Designing a minibinder against a bacterial phosphoribosyltransferase

The binder covers a helical surface of a bacterial phosphoribosyltransferase, where a tryptophan, a phenylalanine and two alanines lie among lysines, arginines and glutamates. All structures and binding outcomes here are computational estimates, and none has been measured.

Target sequence: MIRVISHSNESFRNRQEAGRFLADELKYLSGKEAVVLGIPRGGVIVAAEVARILNAQLDIVLSRKLGAPYNPELAIGAIAEDGRLFLNQELASRVRADKGYIKAEKARQWFEIKERIRRFREVKLKIPLRGKTVIVTDDGAATGATMQAALMSLRQEKPAKLIAALPVGAREAVELLADHADEVIVLRAPDYLGAIGQFYLDFSQSSDEEVLGILRDG

Starting binder: NEIEKLLEEAEEFIEEVFEDFIKFFEEDDDDGDDDEVIKLLKKQFIEFADNFVEEYAKRFGDFSDEIKEMIKSSLYELIEELVDYIKELINQ

In silico complex, binder last:
Amino acid sequence: MIRVISHSNESFRNRQEAGRFLADELKYLSGKEAVVLGIPRGGVIVAAEVARILNAQLDIVLSRKLGAPYNPELAIGAIAEDGRLFLNQELASRVRADKGYIKAEKARQWFEIKERIRRFREVKLKIPLRGKTVIVTDDGAATGATMQAALMSLRQEKPAKLIAALPVGAREAVELLADHADEVIVLRAPDYLGAIGQFYLDFSQSSDEEVLGILRDG
Amino acid sequence: NEIEKLLEEAEEFIEEVFEDFIKFFEEDDDDGDDDEVIKLLKKQFIEFADNFVEEYAKRFGDFSDEIKEMIKSSLYELIEELVDYIKELINQ
């Protein structure tokens, strides 16, 4: 099920405001012991506001895109926390990402996941998700690749309900994500989304140290 | 004692990730480009060791450059041993 709140190009002040607006649309889950997962780094700021307002538990989920040869900004797939690879075979072929490249890029990105997980799990024990209502959020979804990989991996942990919740998501990305979640809720769904930061007046970079601080306090 | 804690923490991570990547090489039937993937992993482990030592030094007080290099060298030796082990395993 897809819920699009607005098709406007109206911006949020910052990730905290986006999180508050998103929580308003999720208030029916208040008091139901939901778990809100943010995709680091910016997604954790959004998730923290949602979790605070819903009085829900806060955790993280990691997913990283695999970039095309010669164009790392073009996602040919994504790797999930458990090492599962989700690959767009047709796109990989078009950009000449052969098996050797894909193997190396998978290894590179999975190493990065391992290192970041080590740091996050030093301050926050993983919350078991089996049988829980799980809300996954990020600060936005242009292609949906990282959210798609997160959702497919989280499905394996057997939550009772899996919700993708986004402040902004390109229309095509939102439609893709609906195949991998029980619900998709998006506050803004433009036809084209070049940069997620266009929907934020303040889109300053966040650091792993900032994320660690949020997790300690949550 | 802080040096011992740093070494133990870094070594545990390196060994844990190597165990995962042993599985990565065993499950993949295509042994083409294994040497290039191993080179990449070695580079990433070395970068991890360098960054980890610097990050830890900031957290717990600044270590001398000599001590930092001694710790990095110990980690490099472990990385070399594990890389050699994985190469040997693949060639069986």

The binder has 92 residues, so those numbered 99 and above belong to the target. Two binder helices and their connecting loop face the stretch from Lys99 to Glu122. Each trial is compared with the parent sequence, the best design so far.

Trial 1. Leu41Arg + Phe48Met changes two residues of the second helix that rest on Phe111, with Phe48 also touching Glu115. The pair is predicted to impair binding severely. No reliable pose emerges, perhaps because a charge and a flexible chain make poor cover for the target's aromatic ring.

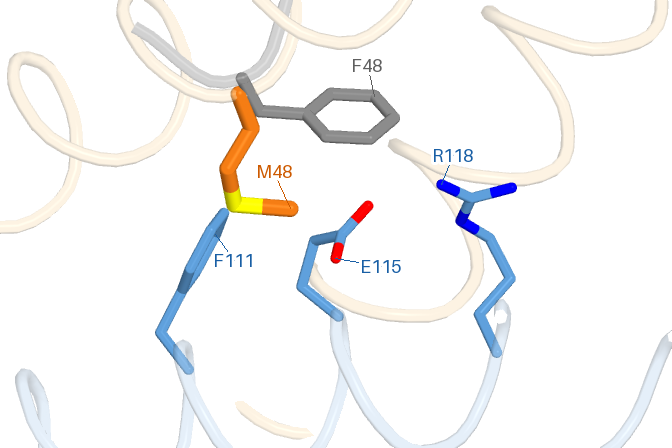
Phe48Met is overlaid on the parent's pose near Phe111, Glu115 and Arg118, with the old side chain gray, the new one orange and target residues blue. Throughout, dashed lines are the polar contacts of just the one model drawn; only those that persist from model to model count as bonds in the text.

Trial 2. In Glu9Lys + Phe52Tyr, the first-helix glutamate lies near the like-charged Glu122, and the second-helix phenylalanine lies against Arg118. Together they are predicted to improve binding, and both enter the parent sequence. Lys9 has no lasting target contact, while Tyr52 stays on Arg118. Tyr56 gains a hydrogen bond to Glu122, although Glu55 now approaches that acid. Relieving the repulsion at position 9 may help, but neither change is tested alone.

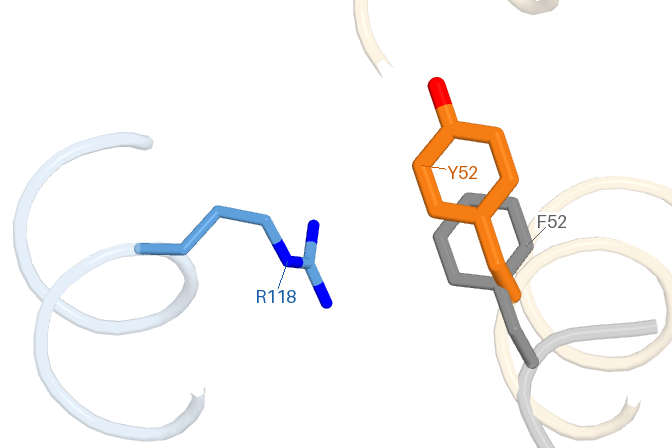
Phe52Tyr is shown beside Arg118.

Trial 3. Phe21Tyr + Phe24Tyr adds hydroxyls to two first-helix rings. Phe21 contacts Ala107, Trp110 and Phe111, and Phe24 contacts Lys103, Lys106 and Ala107. The changes are predicted to impair binding. Both tyrosines hydrogen-bond to the target backbone, but Tyr21 stops packing against Phe111 and Tyr24 against Ala107. The new bonds may not repay the cost of burying polar groups.

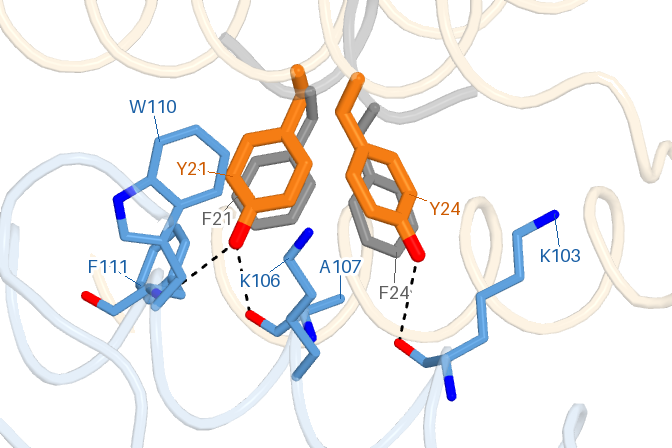
Phe21Tyr and Phe24Tyr appear with Lys103, Lys106, Ala107, Trp110 and Phe111.

Trial 4. Val37Ile + Phe48His alters the second helix, where Val37 meets Lys103 and Ala104, and Phe48 spans Phe111, Glu115 and Arg118. This is predicted to impair binding greatly. Both replacements keep those partners, and His48 adds a hydrogen bond to Glu115, but Asp20 loses its packing on Lys114 and Tyr56 its bond to Glu122. A smaller, more polar ring may cover Phe111 less well, though the isoleucine could also contribute.

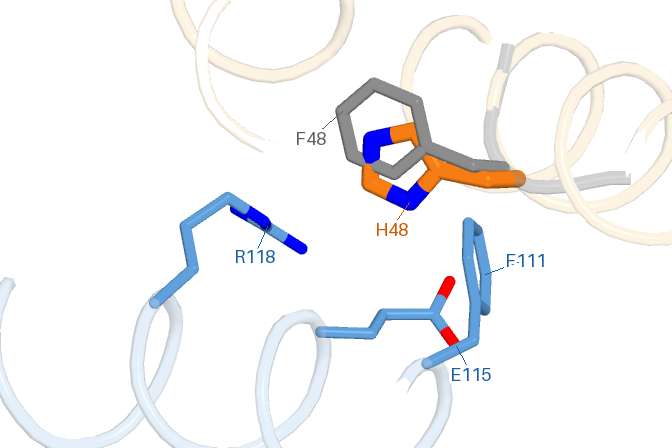
Phe48His is drawn with Phe111, Glu115 and Arg118.

Trial 5. Phe21Met + Phe45Lys replaces a ring on each helix. Both touch Phe111, and Phe21 also reaches Ala107 and Trp110. The combination is predicted to impair binding sharply. The binder has no dependable placement, plausibly because the nonpolar cluster around Phe111 loses two rings and gains a charge.

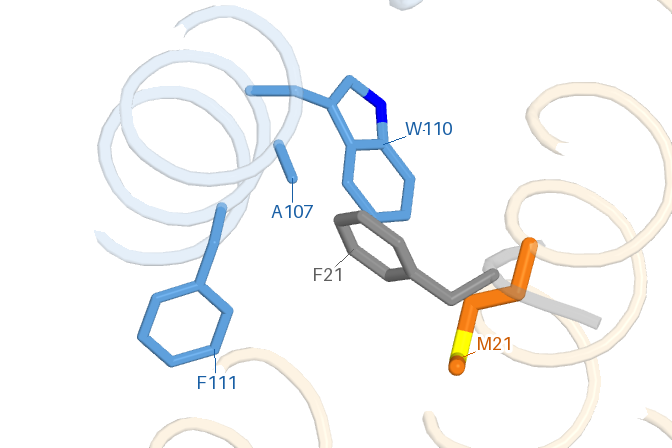
Phe21Met is shown near Ala107, Trp110 and Phe111.

Trial 6. Phe48Tyr + Tyr52Gln changes the two second-helix rings on Arg118, of which Phe48 also covers Phe111 and Glu115. These changes are predicted to impair binding substantially. Tyr48 retains Phe111 and Glu115, but neither new residue holds Arg118, and Tyr56 loses its bond to Glu122. Arginine's flat, charged end often stacks on aromatic rings, so losing that support is a likely cost.

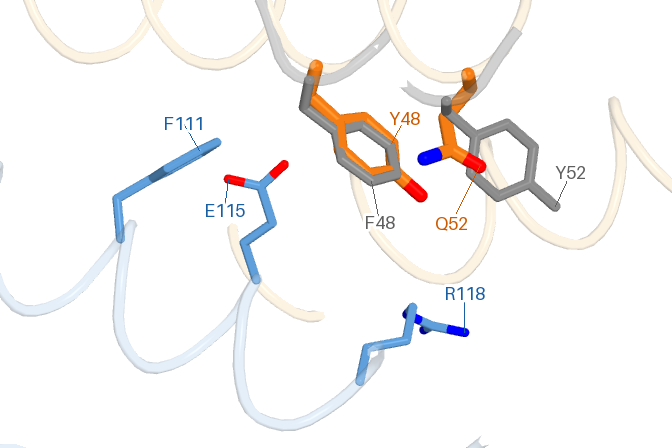
Phe48Tyr and Tyr52Gln appear with Phe111, Glu115 and Arg118.

Trial 7. Phe24Trp + Asp33Asn enlarges the ring lying on Lys103, Lys106 and Ala107, and neutralizes a second-helix acid with no persistent target contact in this parent. Binding is predicted to stay about the same, and the parent is retained. Trp24 keeps the old partners and adds Trp110, while Asn33 touches Gly100 and hydrogen-bonds to its backbone. Position 24 seems to have room for a larger ring, but extra contacts need not bring a gain.

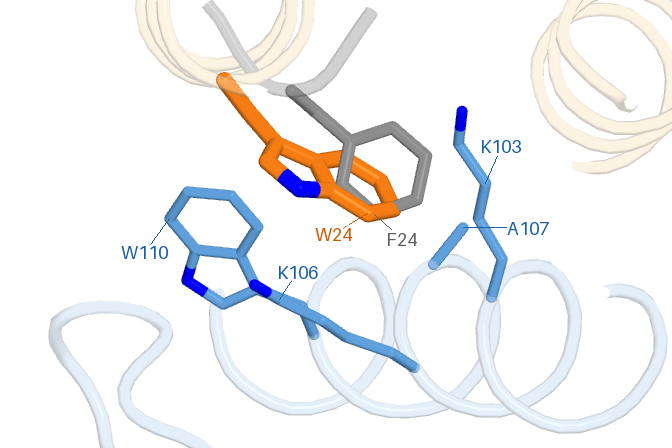
Phe24Trp is drawn with Lys103, Lys106, Ala107 and Trp110.

Trial 8. In Phe13Gln + Asp34Glu, the first-helix ring lies across Lys114, Glu115 and Arg118, and the second-helix aspartate forms a salt bridge with Lys103. The pair is predicted to impair binding heavily. The pose becomes uncertain. Charged side chains have nonpolar stems, which glutamine probably covers less well than phenylalanine, although the longer acid may also matter.

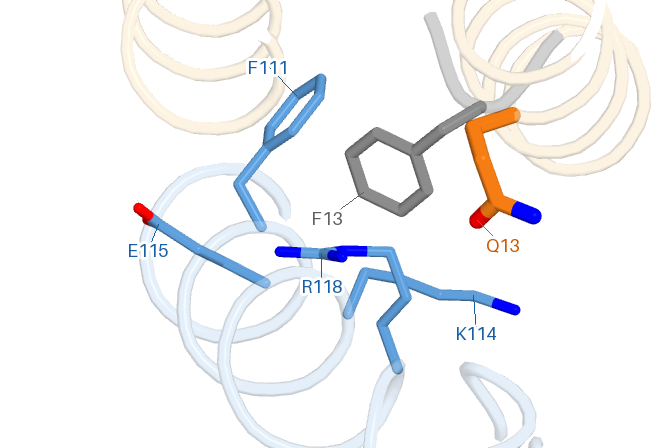
Phe13Gln is shown among Phe111, Lys114, Glu115 and Arg118.

Trial 9. Phe13Tyr + Leu40Glu changes that same ring and a second-helix leucine touching Ala104 and Arg108. This is predicted to impair binding markedly. Tyr13 trades packing on Lys114 and Glu115 for hydrogen bonds, and Glu40 keeps only Arg108. Gln44 also loses Arg108, and Tyr52 loses Arg118. Polar groups appear to be poor replacements for nonpolar contact here, even with an acid beside an arginine.

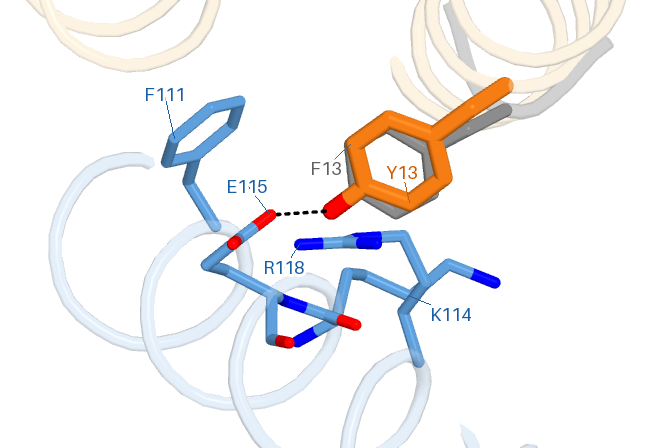
Phe13Tyr appears with Phe111, Lys114, Glu115 and Arg118.

Trial 10. Ile14Leu + Phe24Tyr alters a first-helix residue without regular target contact, along with the ring on Lys103, Lys106 and Ala107. The changes are predicted to impair binding strongly. Tyr24 again bonds to the Lys103 backbone and leaves Ala107, while Leu14 stays off the target. Phe13 gains contact with Phe111, and Tyr56 bonds to Arg118. These contacts do not explain why the loss exceeds that of trial 3.

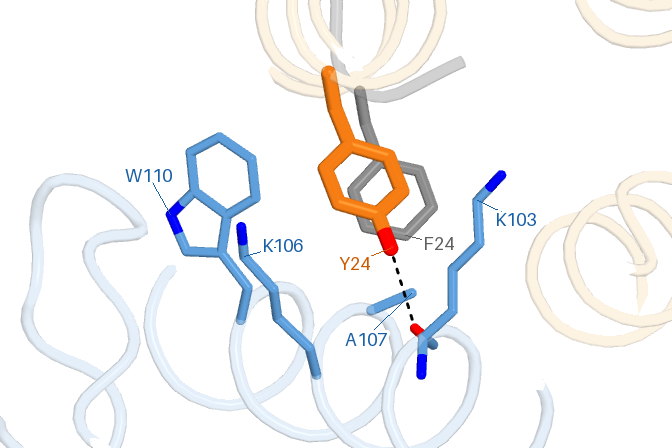
Phe24Tyr is drawn with Lys103, Lys106, Ala107 and Trp110.

Trial 11. Asp34Asn + Gln44Leu changes two second-helix residues. Asp34 pairs with Lys103, while Gln44 touches Arg108 and Phe111 and hydrogen-bonds to the Arg108 backbone. The pair is predicted to improve binding, and both changes join the parent sequence. Asn34 holds Lys103 through a hydrogen bond, and Leu44 contacts only Phe111. Val37 leaves Ala104, and Glu55 no longer crowds Glu122. Leucine may complete the nonpolar cover around Phe111, though its effect cannot be separated from the asparagine's.

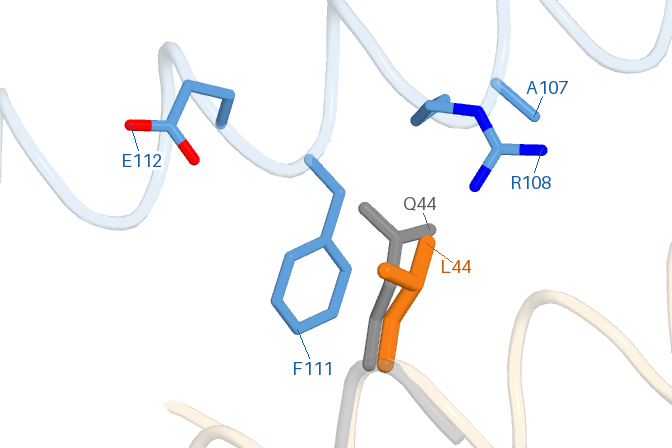
Gln44Leu is shown with Ala107, Arg108, Phe111 and Glu112.

Trial 12. In Val17Asp + Glu47Lys, the first-helix valine sits on Phe111 and Lys114, while the second-helix glutamate has no stable target partner. This is predicted to impair binding severely. Lys47 remains off the target. Asp17 forms salt bridges with Lys114 and Arg118, but leaves Phe111 and approaches the like-charged Glu115. Phe13 and Phe24 also lose contacts, suggesting that the charge disrupts the surrounding packing.

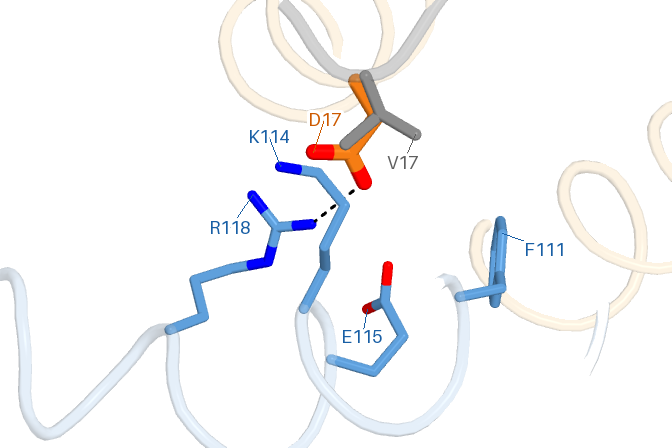
Val17Asp appears with Phe111, Lys114, Glu115 and Arg118.

Trial 13. Glu12Asp + Lys39Ala shortens one residue on each helix, neither in sustained contact with the target. Predicted binding is essentially unchanged, and the parent stays. The replacements also make no lasting contact, which probably explains the tolerance, although Glu55 moves near Glu122 again.

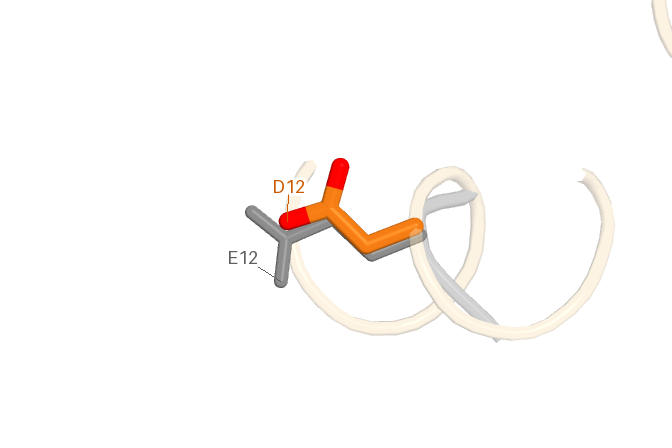
Glu12Asp is shown with no target residue close enough to draw.

Trial 14. Asp20Tyr + Asp28Ala removes two salt bridges. Asp20, on the first helix, pairs with Lys114 and touches Trp110, while Asp28, in the loop, pairs with Lys103. The changes are predicted to impair binding greatly. Tyr20 keeps only Trp110, and Ala28 just grazes Lys103. Asp31 gains a salt bridge to Lys99, but Phe24 leaves Ala107 and Leu41 leaves Phe111. The original acids may help align the nonpolar face.

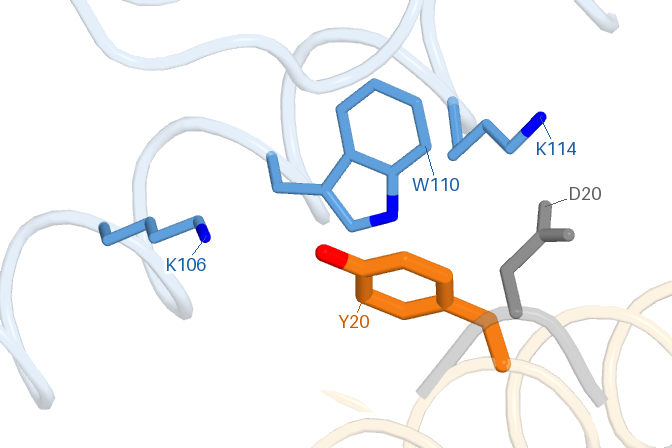
Asp20Tyr is drawn with Lys106, Trp110 and Lys114.

Trial 15. Phe24Leu + Phe48Ser replaces the ring now touching Lys103, Lys106, Ala107 and Trp110, and the one spanning Phe111, Glu115 and Arg118. This is predicted to impair binding sharply. Leu24 loses Lys103, while Ser48 keeps Phe111 and bonds to Glu115 but misses Arg118. Phe13, Val17 and Leu41 also lose contacts, so the smaller side chains probably loosen the wider interface.

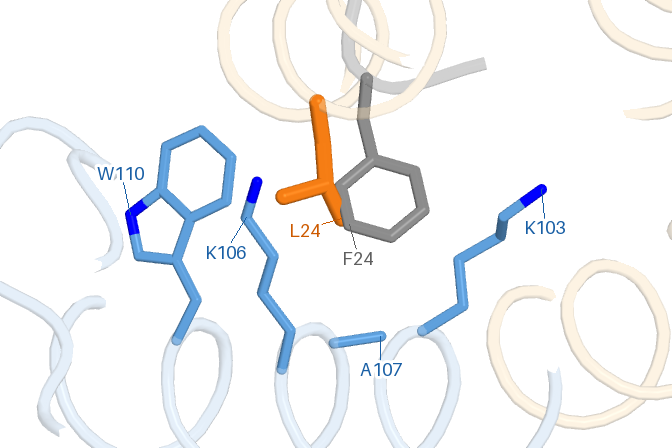
Phe24Leu is shown with Lys103, Lys106, Ala107 and Trp110.

Trial 16. Asp20Gly + Phe21Lys changes first-helix neighbors, the acid on Trp110 and Lys114 and the ring on Ala107, Trp110 and Phe111. Together they are predicted to impair binding substantially. No convincing pose is found. Glycine removes a salt bridge and may destabilize the helix, while lysine brings charge to a nonpolar patch flanked by target lysines.

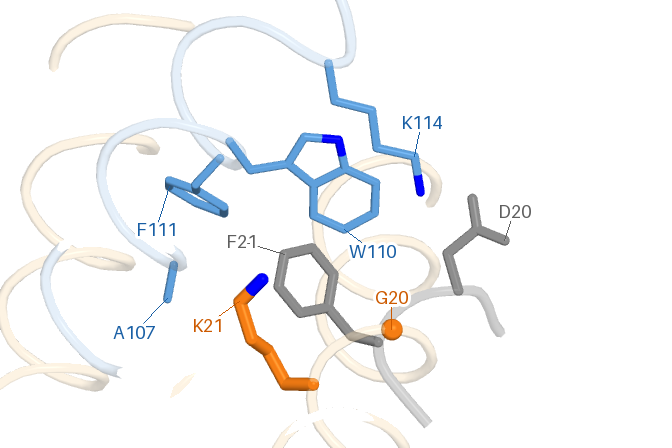
Asp20Gly and Phe21Lys appear with Ala107, Trp110, Phe111 and Lys114.

Trial 17. Asp20Glu + Val37Ala lengthens the acid on Trp110 and Lys114 and trims the valine on Lys103. The pair is predicted to impair binding. Glu20 keeps Trp110 and the salt bridge but no longer packs along Lys114, and Ala37 still touches Lys103. Phe24 loses Ala107 and Leu41 loses Phe111, suggesting that side-chain size matters even when charge is preserved.

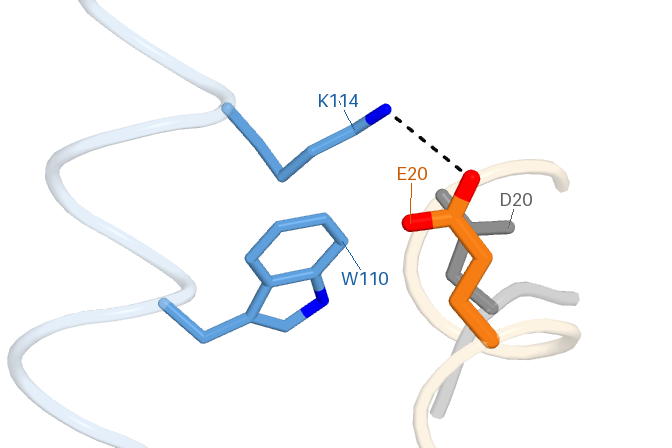
Asp20Glu is drawn with Trp110 and Lys114.

The best design comes from trial 11 and carries Glu9Lys + Asp34Asn + Gln44Leu + Phe52Tyr. It is predicted to bind far better than the starting binder, with a confidently modelled interface.

Final binder: NEIEKLLEKAEEFIEEVFEDFIKFFEEDDDDGDNDEVIKLLKKLFIEFADNYVEEYAKRFGDFSDEIKEMIKSSLYELIEELVDYIKELINQ

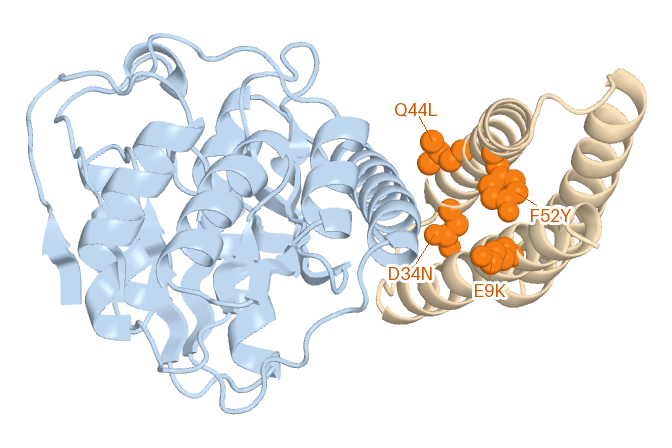
The final complex shows the target in pale blue and the binder in pale orange, with side chains that differ from the start as orange spheres.

Because every trial pairs two changes, preferences at single positions remain inferences. The predictions favor a nonpolar center around the target's Phe111, formed by the binder's Val17, Phe21, Leu41, Leu44, Phe45 and Phe48, with Leu40 nearby on Ala104 and Arg108. They also favor aromatic cover for the target's long charged side chains: Phe13, Phe48 and Tyr52 around Arg118, and phenylalanine or tryptophan at position 24 beside Lys103 and Lys106.

At the rim, the favored design pairs Asp20 with Lys114, Asp28 with Lys103 and Glu55 with Arg119. Asn34 and Val37 also meet Lys103, Tyr56 hydrogen-bonds to Arg118 and Glu122, and position 9 carries no acid to repel Glu122. The predictions argue against putting charges in the center, shrinking its rings, or adding hydroxyls at positions 13, 21, 24 and 48. On this surface, new hydrogen bonds and salt bridges are not expected to make up for lost nonpolar packing.